# Mutating an antibody Fv against a DUF3127 domain-containing protein

The target, a DUF3127 domain-containing protein from Bacteroidota (residues named without a prefix): MEINGTLVSLLETNSGVGANGPWKKKTFVIETKDKFPKKVAITAWNEQADLADKLSSGSELKISFNLESREFNGKWYTDVKAWKIETFSGSAVSNENNDIPDFIPDETDPLPF

The starting Fv (heavy chain H: and light chain L:, each numbered sequentially): VH: QVQLVQSGAEVKKPGSSVKVSCKASGGTIKDLVISWVRQAPGQGLEWMGWIFLFFDMLNYAQKFQGRVIITADESSNTAYMELNSLKSEDTAVYYCAKIELDPGLSLSVMRYTALVIWGQGTMVTVSS VL: DIVLTQTPLSLPVSLGDQASISCRSSQSLLSSFGENSLHWYLQKPGQSPKLLIYKASNRYSGVPDRFSGSGSGTDFTLKISRVEAEDLGVYFCSQNGKNNIFTFGAGTKLELK

The two are predicted to dock like this:
Amino acid sequence: MEINGTLVSLLETNSGVGANGPWKKKTFVIETKDKFPKKVAITAWNEQADLADKLSSGSELKISFNLESREFNGKWYTDVKAWKIETFSGSAVSNENNDIPDFIPDETDPLPF
Amino acid sequence: QVQLVQSGAEVKKPGSSVKVSCKASGGTIKDLVISWVRQAPGQGLEWMGWIFLFFDMLNYAQKFQGRVIITADESSNTAYMELNSLKSEDTAVYYCAKIELDPGLSLSVMRYTALVIWGQGTMVTVSS
Amino acid sequence: DIVLTQTPLSLPVSLGDQASISCRSSQSLLSSFGENSLHWYLQKPGQSPKLLIYKASNRYSGVPDRFSGSGSGTDFTLKISRVEAEDLGVYFCSQNGKNNIFTFGAGTKLELK
């Protein structure tokens, strides 16, 4: 499943150790570009969390995701889990289709990928 | 209404291990975040780590990384803390405590807050 | 690790006095949710610690309204408007601001003159 939107918020990065070894997660919020825009909170894990840490506010994104719902304390919650993050802002600096040359504007450091 | 009841006091020799249990009632251990905190005699509180079985997540204080093993067993509704290679400075009261959660919007943005419910403590004495 | 510095370490009082305890953090505890991850506990002799105040200023259930917490960012205060005998013991601040890693202040002993 895929969704397009503009990055509006980055939440704090968390890390720890689980049954499958070390983990890192980052939650971020995008706003959809529909005629009735919606905000969607998206969680990225591990390598995708490292990519999410480097996103700039206002970036145009395409997110490939899975949906997962779990019951917790008698209530169902749905998480949007990113498995691929692509930037399309005019400031991306990569020649790869996953990176937009304007993604790193003048106020951000160039990052190796 | 969650209550945490810990195993009894233990006397250990240096170099051995101790495993303290923390049995939950009034709640399912899988859905609780159980933290471990110790207090040496006359000293302050020292956080050791927590477990959240629902997500298979652990977090350890750097000081105890490699010596502490925190586990939980759903069938017995019990969390455990095992401390290896004991030294005399490990003499302390060991507490389990429940971290309060605010799930808010989704499980991924769940916020951990304070240690709201504490066990009675387990005295572990390490002497030769 | 985030260091919490409590002052004073010992606070002698008479019953009915106002008491004030400071907790200073080495880093801001203000989260992206606008909440301060700072909490206050009382430990009476021979007992487990008990929660008094969470998120800097919220009284936990059953805590008398003579207890109040204030502050934001790096500087926090616990106040007791009129000290009672049951308030004697050691007060700890704690934080979980980054990666839900907990640290505690050294404690403040509230004791009779």
């Amino acid at each position: 499943m895929e969704i397009n939107g503009t990055l509006v918020s980055l939440l704090e990065t968390n890390s720890g150790v689980g049954a499958n070894g070390p983990w890192k997660k980052k939650t971020f919020v995008i706003e959809t570009k529909d005629k009735f825009p919606k905000k969607v909170a998206i969680t990225a894990w591990n390598e995708q969390a490292d990519l999410a840490d480097k996103l700039s506010s206002g970036s145009e994104l395409k997110i490939s995701f899975n949906l997962e719902s779990r019951e917790f304390n008698g209530k169902w919650y749905t998480d949007v889990k990113a498995w691929k993050i692509e930037t399309f802002s005019g400031s991306a600096v990569s020649n790869e289709n996953n990176d937009i040359p304007d993604f790193i504007p003048d106020e951000t450091d160039p990052l190796p990928f | 209404q969650v209550q945490l009841v810990q195993s009894g006091a233990e006397v250990k020799k240096p170099g051995s291990s101790v495993k303290v249990s923390c049995k939950a009632s009034g709640g399912t251990i899988k859905d609780l975040v159980i933290s471990w905190v110790r207090q040496a005699p006359g000293q302050g509180l020292e956080w050791m780590g927590w477990i959240f079985l629902f997500f298979d997540m652990l977090n350890y204080a750097q000081k105890f990384q490699g010596r502490v093993i925190i586990t939980a067993d759903e069938s017995s509704n019990t969390a455990y803390m095992e401390l290896n290679s004991l030294k005399s400075e490990d003499t302390a009261v060991y507490y389990c405590a429940k971290i309060e959660l605010d799930p808010g919007l989704s499980l991924s943005v769940m916020r951990y807050t304070a240690l709201v419910i504490w066990g009675q403590g387990t005295m572990v004495t390490v002497s030769s | 690790d985030i260091v919490l510095t409590q002052t004073p370490l010992s606070l002698p009082v008479s019953l009915g006095d106002q008491a004030s305890i400071s907790c200073r953090s080495s880093q801001s505890l203000l989260s992206s949710f606008g909440e301060n991850s700072l909490h206050w506990y009382l430990q009476k002799p021979g007992q487990s610690p008990k929660l008094l105040i969470y998120k800097a200023s919220n009284r936990y259930s059953g805590v008398p309204d003579r207890f109040s917490g204030s502050g934001s960012g790096t500087d926090f205060t616990l106040k007791i408007s009129r000290v009672e005998a049951e308030d004697l013991g050691v007060y700890f601040c704690s934080q979980n601001g980054k990666n839900n890693i907990f640290t505690f202040g050294a404690g403040t002993k509230l004791e009779l003159k």

All structures and binding changes here are computed predictions, not laboratory measurements.

## H:L107E/L:S32K

Problem: H:L107 in CDR-H3 packs against R70, F72 and Y77, while L:S32 in CDR-L1 grazes L11 and E12. Is this mutant predicted to be less sticky than the reference, the best design so far, which is initially the starting Fv?

Solution: Yes, far less sticky in the prediction, with no reliable binding pose. Burying a carboxylate beside two aromatic rings is probably costly, though the lysine may contribute.

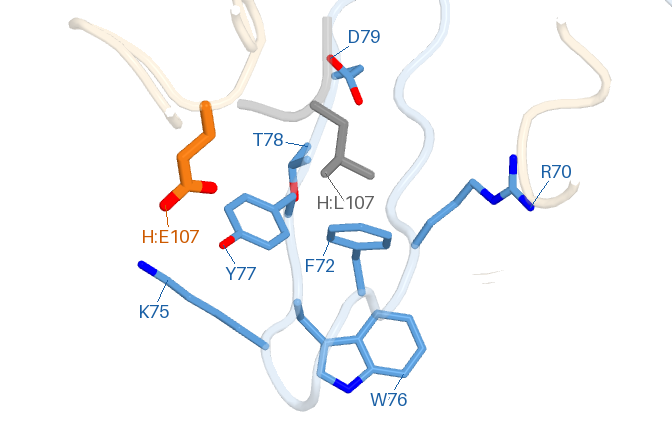
H:L107E laid onto the reference pose near R70, F72 and Y77, with the old side chain gray, the new one orange and target residues blue. Dashes in these pictures mark polar contacts in a single prediction; only those that persist from model to model count as bonds in the text.

## H:F55Y

Problem: H:F55 in CDR-H2 only brushes R70. Does tyrosine make a better predicted binder?

Solution: No, a poorer one is predicted. The tyrosine hydrogen-bonds to D79, H:M110 gains packing on Y77, and L:F33 meets L11. These added contacts do not explain the decline.

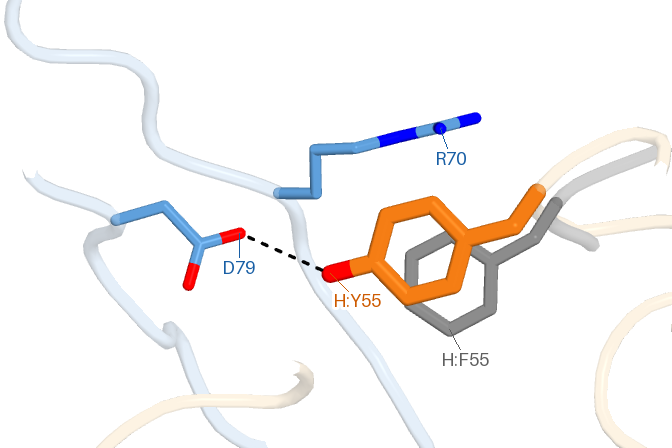
H:F55Y beside R70 and D79.

## H:F52Y/H:P103F

Problem: H:F52 in CDR-H2 rests on F72, and H:P103 in CDR-H3 on Y77. Is modelled binding tighter or looser with this pair?

Solution: Much looser in the model, which cannot place the Fv with confidence. Losing proline may relax the loop, or the added ring or hydroxyl may crowd the aromatic patch.

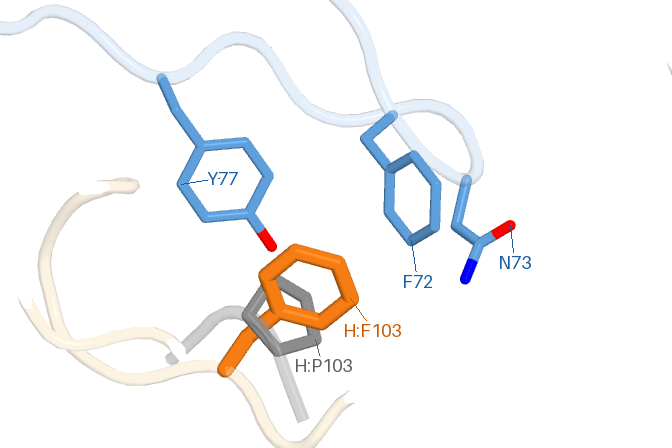
H:P103F near F72, N73 and Y77.

## H:S108L/H:V109L

Problem: In CDR-H3, H:S108 hydrogen-bonds to K25 and D79 through its backbone and to T43 and D79 through its hydroxyl. H:V109 lies against T27. Do two leucines reduce predicted stickiness?

Solution: No, the mutant is predicted to be stickier and becomes the reference. H:L108 keeps the backbone bonds and packs on T43, W45 and D79. H:L109 stays on T27, and H:F55 settles against R70. Fuller nonpolar packing may help, but neither leucine can be credited alone.

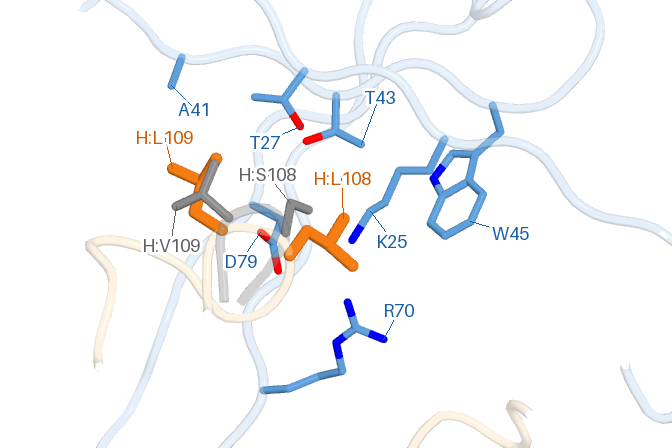
H:S108L/H:V109L among K25, T27, T43, W45 and D79.

## H:S106Y

Problem: H:S106 in CDR-H3 sits against D79 and hydrogen-bonds to it. Is the tyrosine version expected to bind better?

Solution: No, it is expected to be a far poorer binder, and no dependable pose emerges. A site that suits a small hydroxyl probably lacks room for a ring.

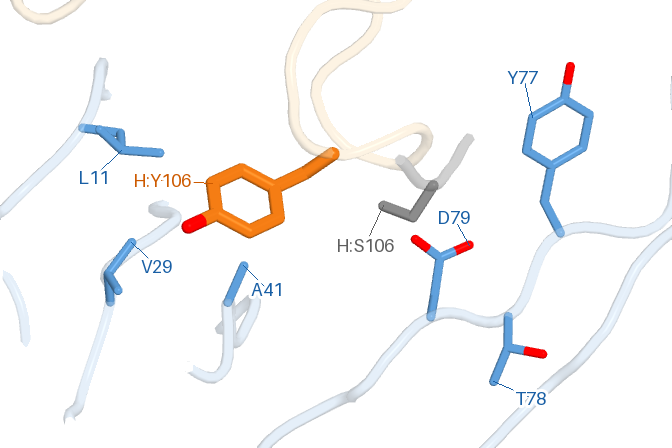
H:S106Y laid onto the reference pose near Y77, T78 and D79.

## H:F52K/L:N99S

Problem: H:F52 contacts F72. L:N99 in CDR-L3 packs against N14 and hydrogen-bonds to the backbone and side chain of S15. Is this mutant a tighter or looser predicted binder?

Solution: Far looser, by prediction. H:K52 finds no lasting partner, L:S99 keeps only the bond to the S15 backbone, and H:F55 loses its R70 packing. New contacts with W23 and Y77 apparently cannot offset these losses, and either mutation could be responsible.

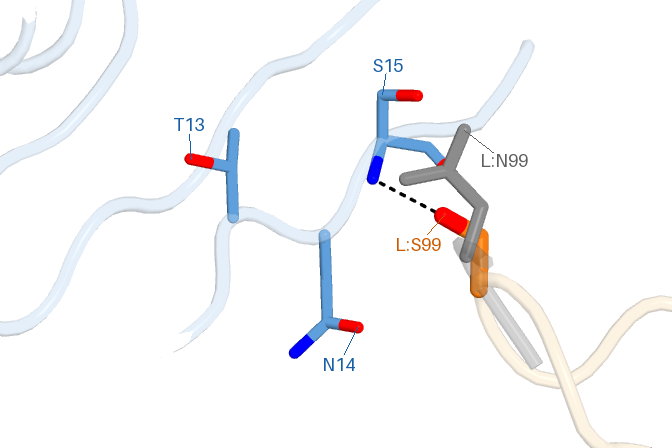
L:N99S beside T13, N14 and S15.

## H:D31S/H:F55W

Problem: H:D31 in CDR-H1 leans on F72, and H:F55 on R70. Does the modelled Fv become less sticky?

Solution: Yes, it is modelled as less sticky. Both new residues keep the same partners, so the contacts offer no explanation. Together with H:F55Y, this hints that larger aromatics suit H:55 poorly, although H:D31S may also matter.

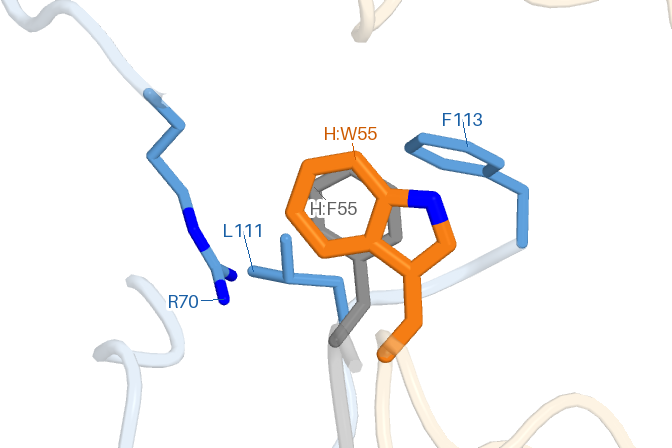
H:F55W with R70, L111 and F113.

## H:G104W/H:L109V

Problem: In CDR-H3, H:G104 skims Y77 and H:L109 packs against T27. Is this mutant predicted to outperform the reference?

Solution: No, it is a much poorer predicted binder, without a trustworthy pose. Tryptophan may distort a loop that needs glycine's flexibility, while the return to valine may surrender some packing.

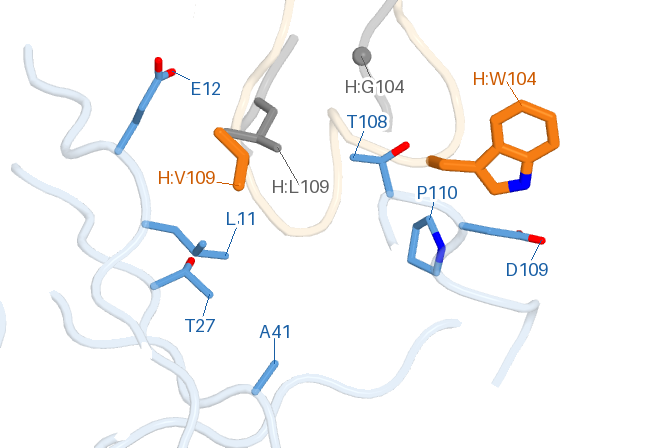
H:G104W/H:L109V with L11, E12, T27 and A41.

## L:S31L

Problem: L:S31 in CDR-L1 lightly touches E12. Does leucine tighten or loosen computed binding?

Solution: Computed binding loosens. L:L31 and L:K98 pack on E12, L:S32 hydrogen-bonds to it, and H:W50 meets W23, but L:N99 loses its bond to the S15 side chain. That loss, or a greasy group beside a carboxylate, may outweigh the gains.

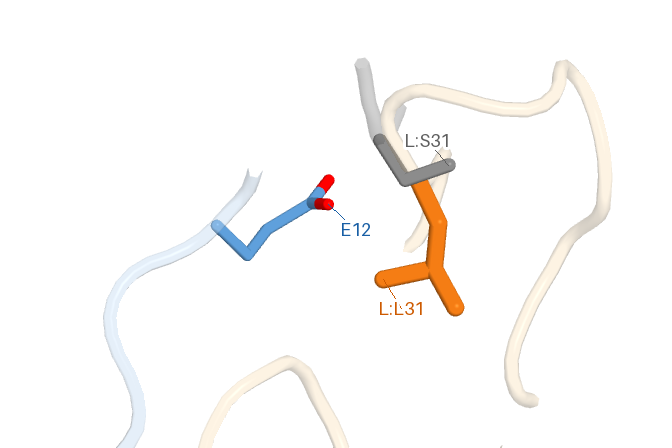
L:S31L beside E12.

## L:N100L

Problem: L:N100 in CDR-L3 makes only glancing contact with N14. Is the leucine mutant expected to be less sticky?

Solution: Yes, lower stickiness is expected. Leucine merely grazes N14 and W23. H:P103 gains packing on Y77 and H:L108 on K81, while H:S106 loses its packing on D79. The mutation seems to trade away a polar group for little burial.

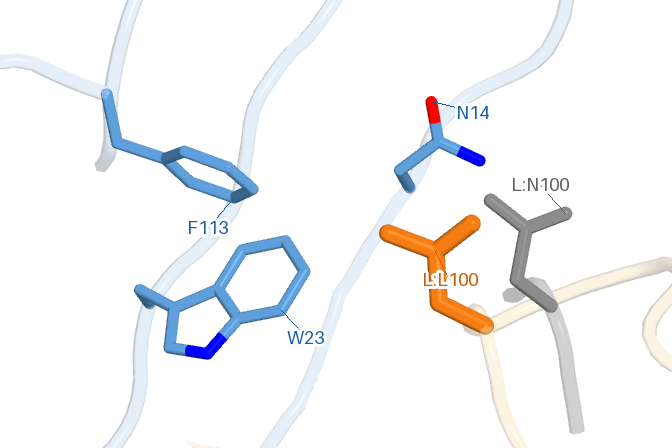
L:N100L near N14, W23 and F113.

## H:F55M/H:L108S

Problem: H:F55 rests on R70. H:L108 packs against T43, W45 and D79, with backbone bonds to K25 and D79. Does this pair give a better predicted binder?

Solution: Yes, it is predicted to bind better and becomes the reference, retaining H:L109. H:M55 only brushes R70, while the H:F54 backbone regains a hydrogen bond to that arginine. The restored H:S108 keeps the backbone bonds and T43 packing, and its hydroxyl bonds to D79. Flexible methionine may let CDR-H2 settle, but the serine could equally contribute.

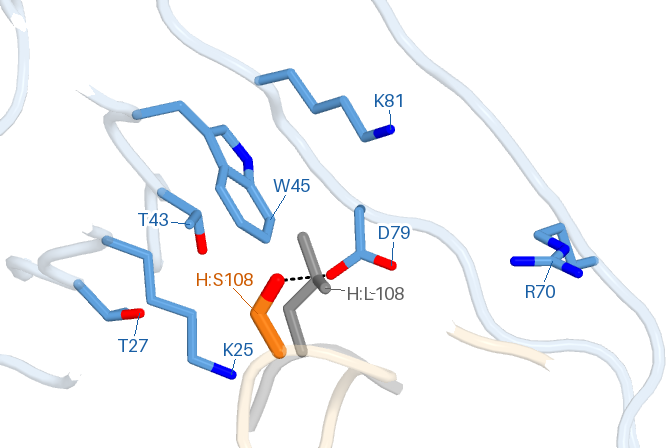
H:L108S among K25, T43, W45 and D79.

## H:M55E/H:L58A

Problem: H:M55 grazes R70, and H:L58 in CDR-H2 shares a backbone-to-backbone hydrogen bond with V17. Is predicted binding tighter or looser?

Solution: Neither; predicted affinity roughly matches the reference, which stays. H:E55 forms a salt bridge with R70, H:A58 keeps the V17 bond, and H:N59 bonds to the S15 backbone. Losing the backbone bonds from H:F54 to R70 and H:S108 to K25 may cancel those gains.

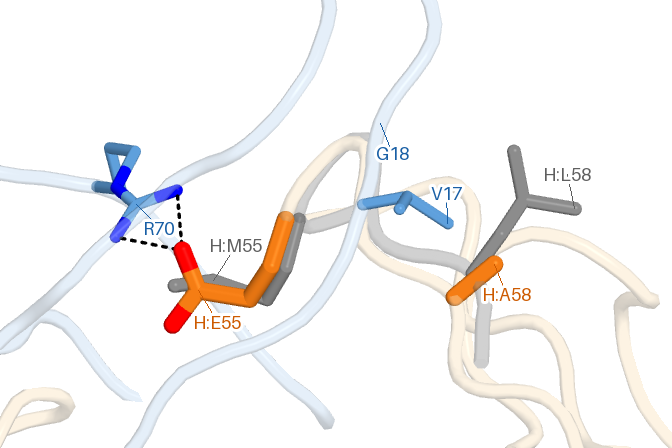
H:M55E/H:L58A with V17, G18 and R70.

## H:L58A/H:L107P

Problem: H:L58 pairs with the V17 backbone. H:L107 packs against R70, F72 and Y77, and its backbone bonds to D79. Does predicted stickiness fall?

Solution: Yes, it is predicted to fall sharply. H:P107 touches Y77 and D79 but loses R70, F72 and the backbone bond. H:A58 shifts to G18 and W23, and H:D56 releases A19. Proline, which lacks a backbone NH, is the likelier cause.

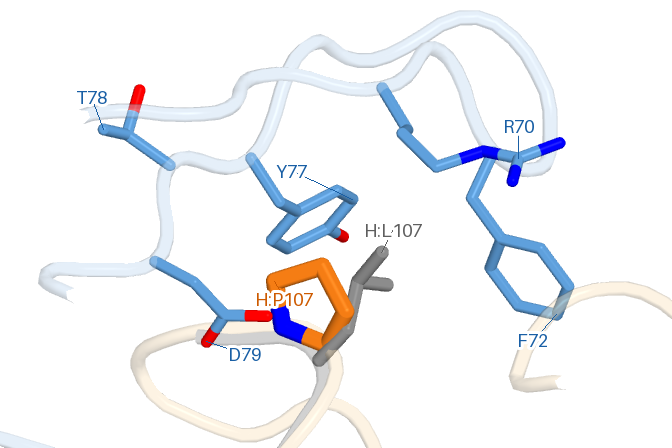
H:L107P near R70, F72, Y77 and D79.

## H:L58A

Problem: H:L58 holds V17 through its backbone. Is alanine alone expected to make a better binder?

Solution: Yes, better binding is expected, and this mutant becomes the reference. The V17 bond persists, H:N59 bonds to the S15 backbone, and framework residue H:Y60 packs on V17. A smaller side chain probably lets the strands lie closer. This also suggests that H:M55E and H:L107P were the liabilities in their pairs.

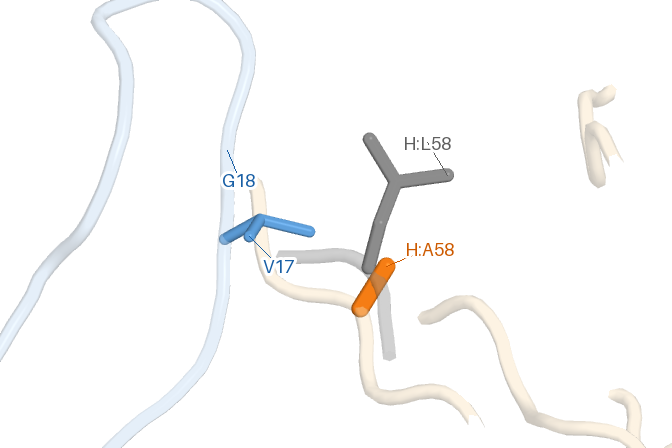
H:L58A beside V17 and G18.

## H:M57L/H:L107P

Problem: H:M57 in CDR-H2 lies against W23 and W45, while H:L107 engages R70, F72, Y77 and D79. Is modelled binding tighter or looser?

Solution: Much looser in the model. H:L57 retains both tryptophans, but proline again gives up R70, F72 and the D79 backbone bond. Those losses probably dominate, despite gains such as a bond from H:S106 to D79.

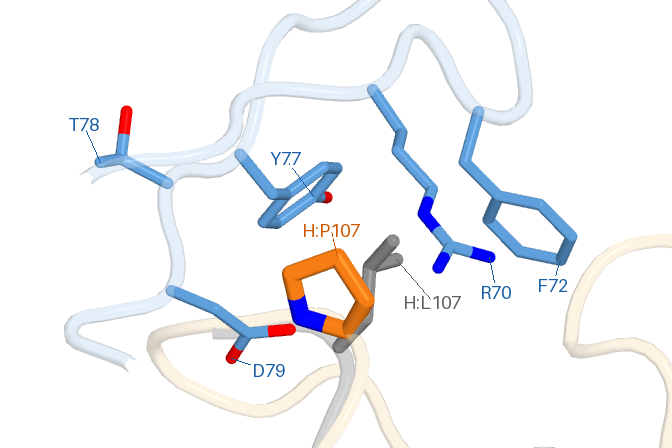
H:L107P with R70, F72, Y77 and D79.

## H:M57L

Problem: H:M57 packs against W23 and W45. Does leucine alone make the Fv less sticky in the prediction?

Solution: No, predicted stickiness is about equal, and the reference stays. Leucine covers both tryptophans. New contacts with W23 and G16 may balance H:D56 losing G18 and A19. The previous mutant's large drop therefore points to proline.

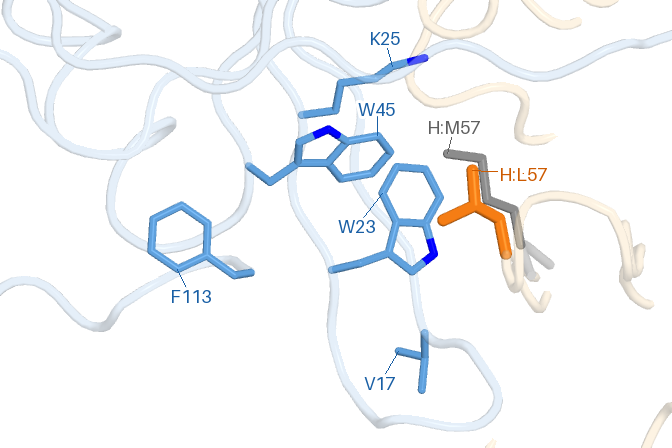
H:M57L near W23 and W45.

## H:D56G/L:S32R

Problem: H:D56 in CDR-H2 packs on G18 and A19 and bonds to the A19 backbone. L:S32 skims L11 and E12. Is this mutant the better predicted binder?

Solution: No, it is predicted to be poorer. Glycine scarcely reaches G18 and A19, while L:R32 bonds to S9 and packs on L11. Losing aspartate's hold may be the cause, though H:M57L tolerates a similar loss, so glycine's flexibility or the arginine may matter.

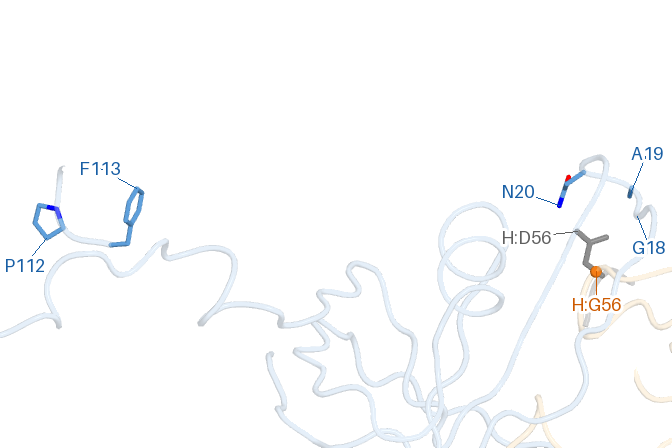
H:D56G beside G18, A19 and N20.

## What the target wants

The best design carries H:F55M/H:L58A/H:V109L, has a confidently modelled interface, and is predicted to bind far better than the start.

Its sequence: VH: QVQLVQSGAEVKKPGSSVKVSCKASGGTIKDLVISWVRQAPGQGLEWMGWIFLFMDMANYAQKFQGRVIITADESSNTAYMELNSLKSEDTAVYYCAKIELDPGLSLSLMRYTALVIWGQGTMVTVSS VL: DIVLTQTPLSLPVSLGDQASISCRSSQSLLSSFGENSLHWYLQKPGQSPKLLIYKASNRYSGVPDRFSGSGSGTDFTLKISRVEAEDLGVYFCSQNGKNNIFTFGAGTKLELK

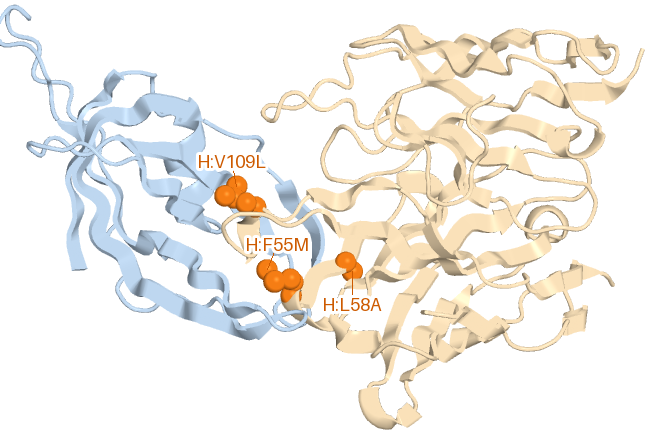
The final complex, with the target pale blue, the binder pale orange and side chains that differ from the start as orange spheres.

The predictions favor hydrophobic cover over R70, F72 and Y77. Leucine at H:107 is the best-supported anchor, combining that packing with a backbone bond to D79, while H:F52, H:F54, H:L101 and H:M110 surround F72. Nearby, they favor a small serine at H:106 and leucine at H:109 against T27. H:108 can bond through its backbone to K25 and D79 as either serine or leucine.

Along N14 to A19, the predictions favor hydrogen bonds from H:D56, H:N59 and L:N99, with a small alanine at H:58 pairing with the V17 backbone. Methionine or leucine at H:57 suits W23 and W45, and methionine appears preferable to large aromatics or glutamate at H:55.

They disfavor proline at H:107, tyrosine at H:106, and leucine at the peripheral L:31 and L:100. Charge at H:107 or H:52 and bulky rings at H:103 or H:104 also look risky, though these appear only in double mutants. Extra contacts, even a salt bridge, do not guarantee tighter predicted binding.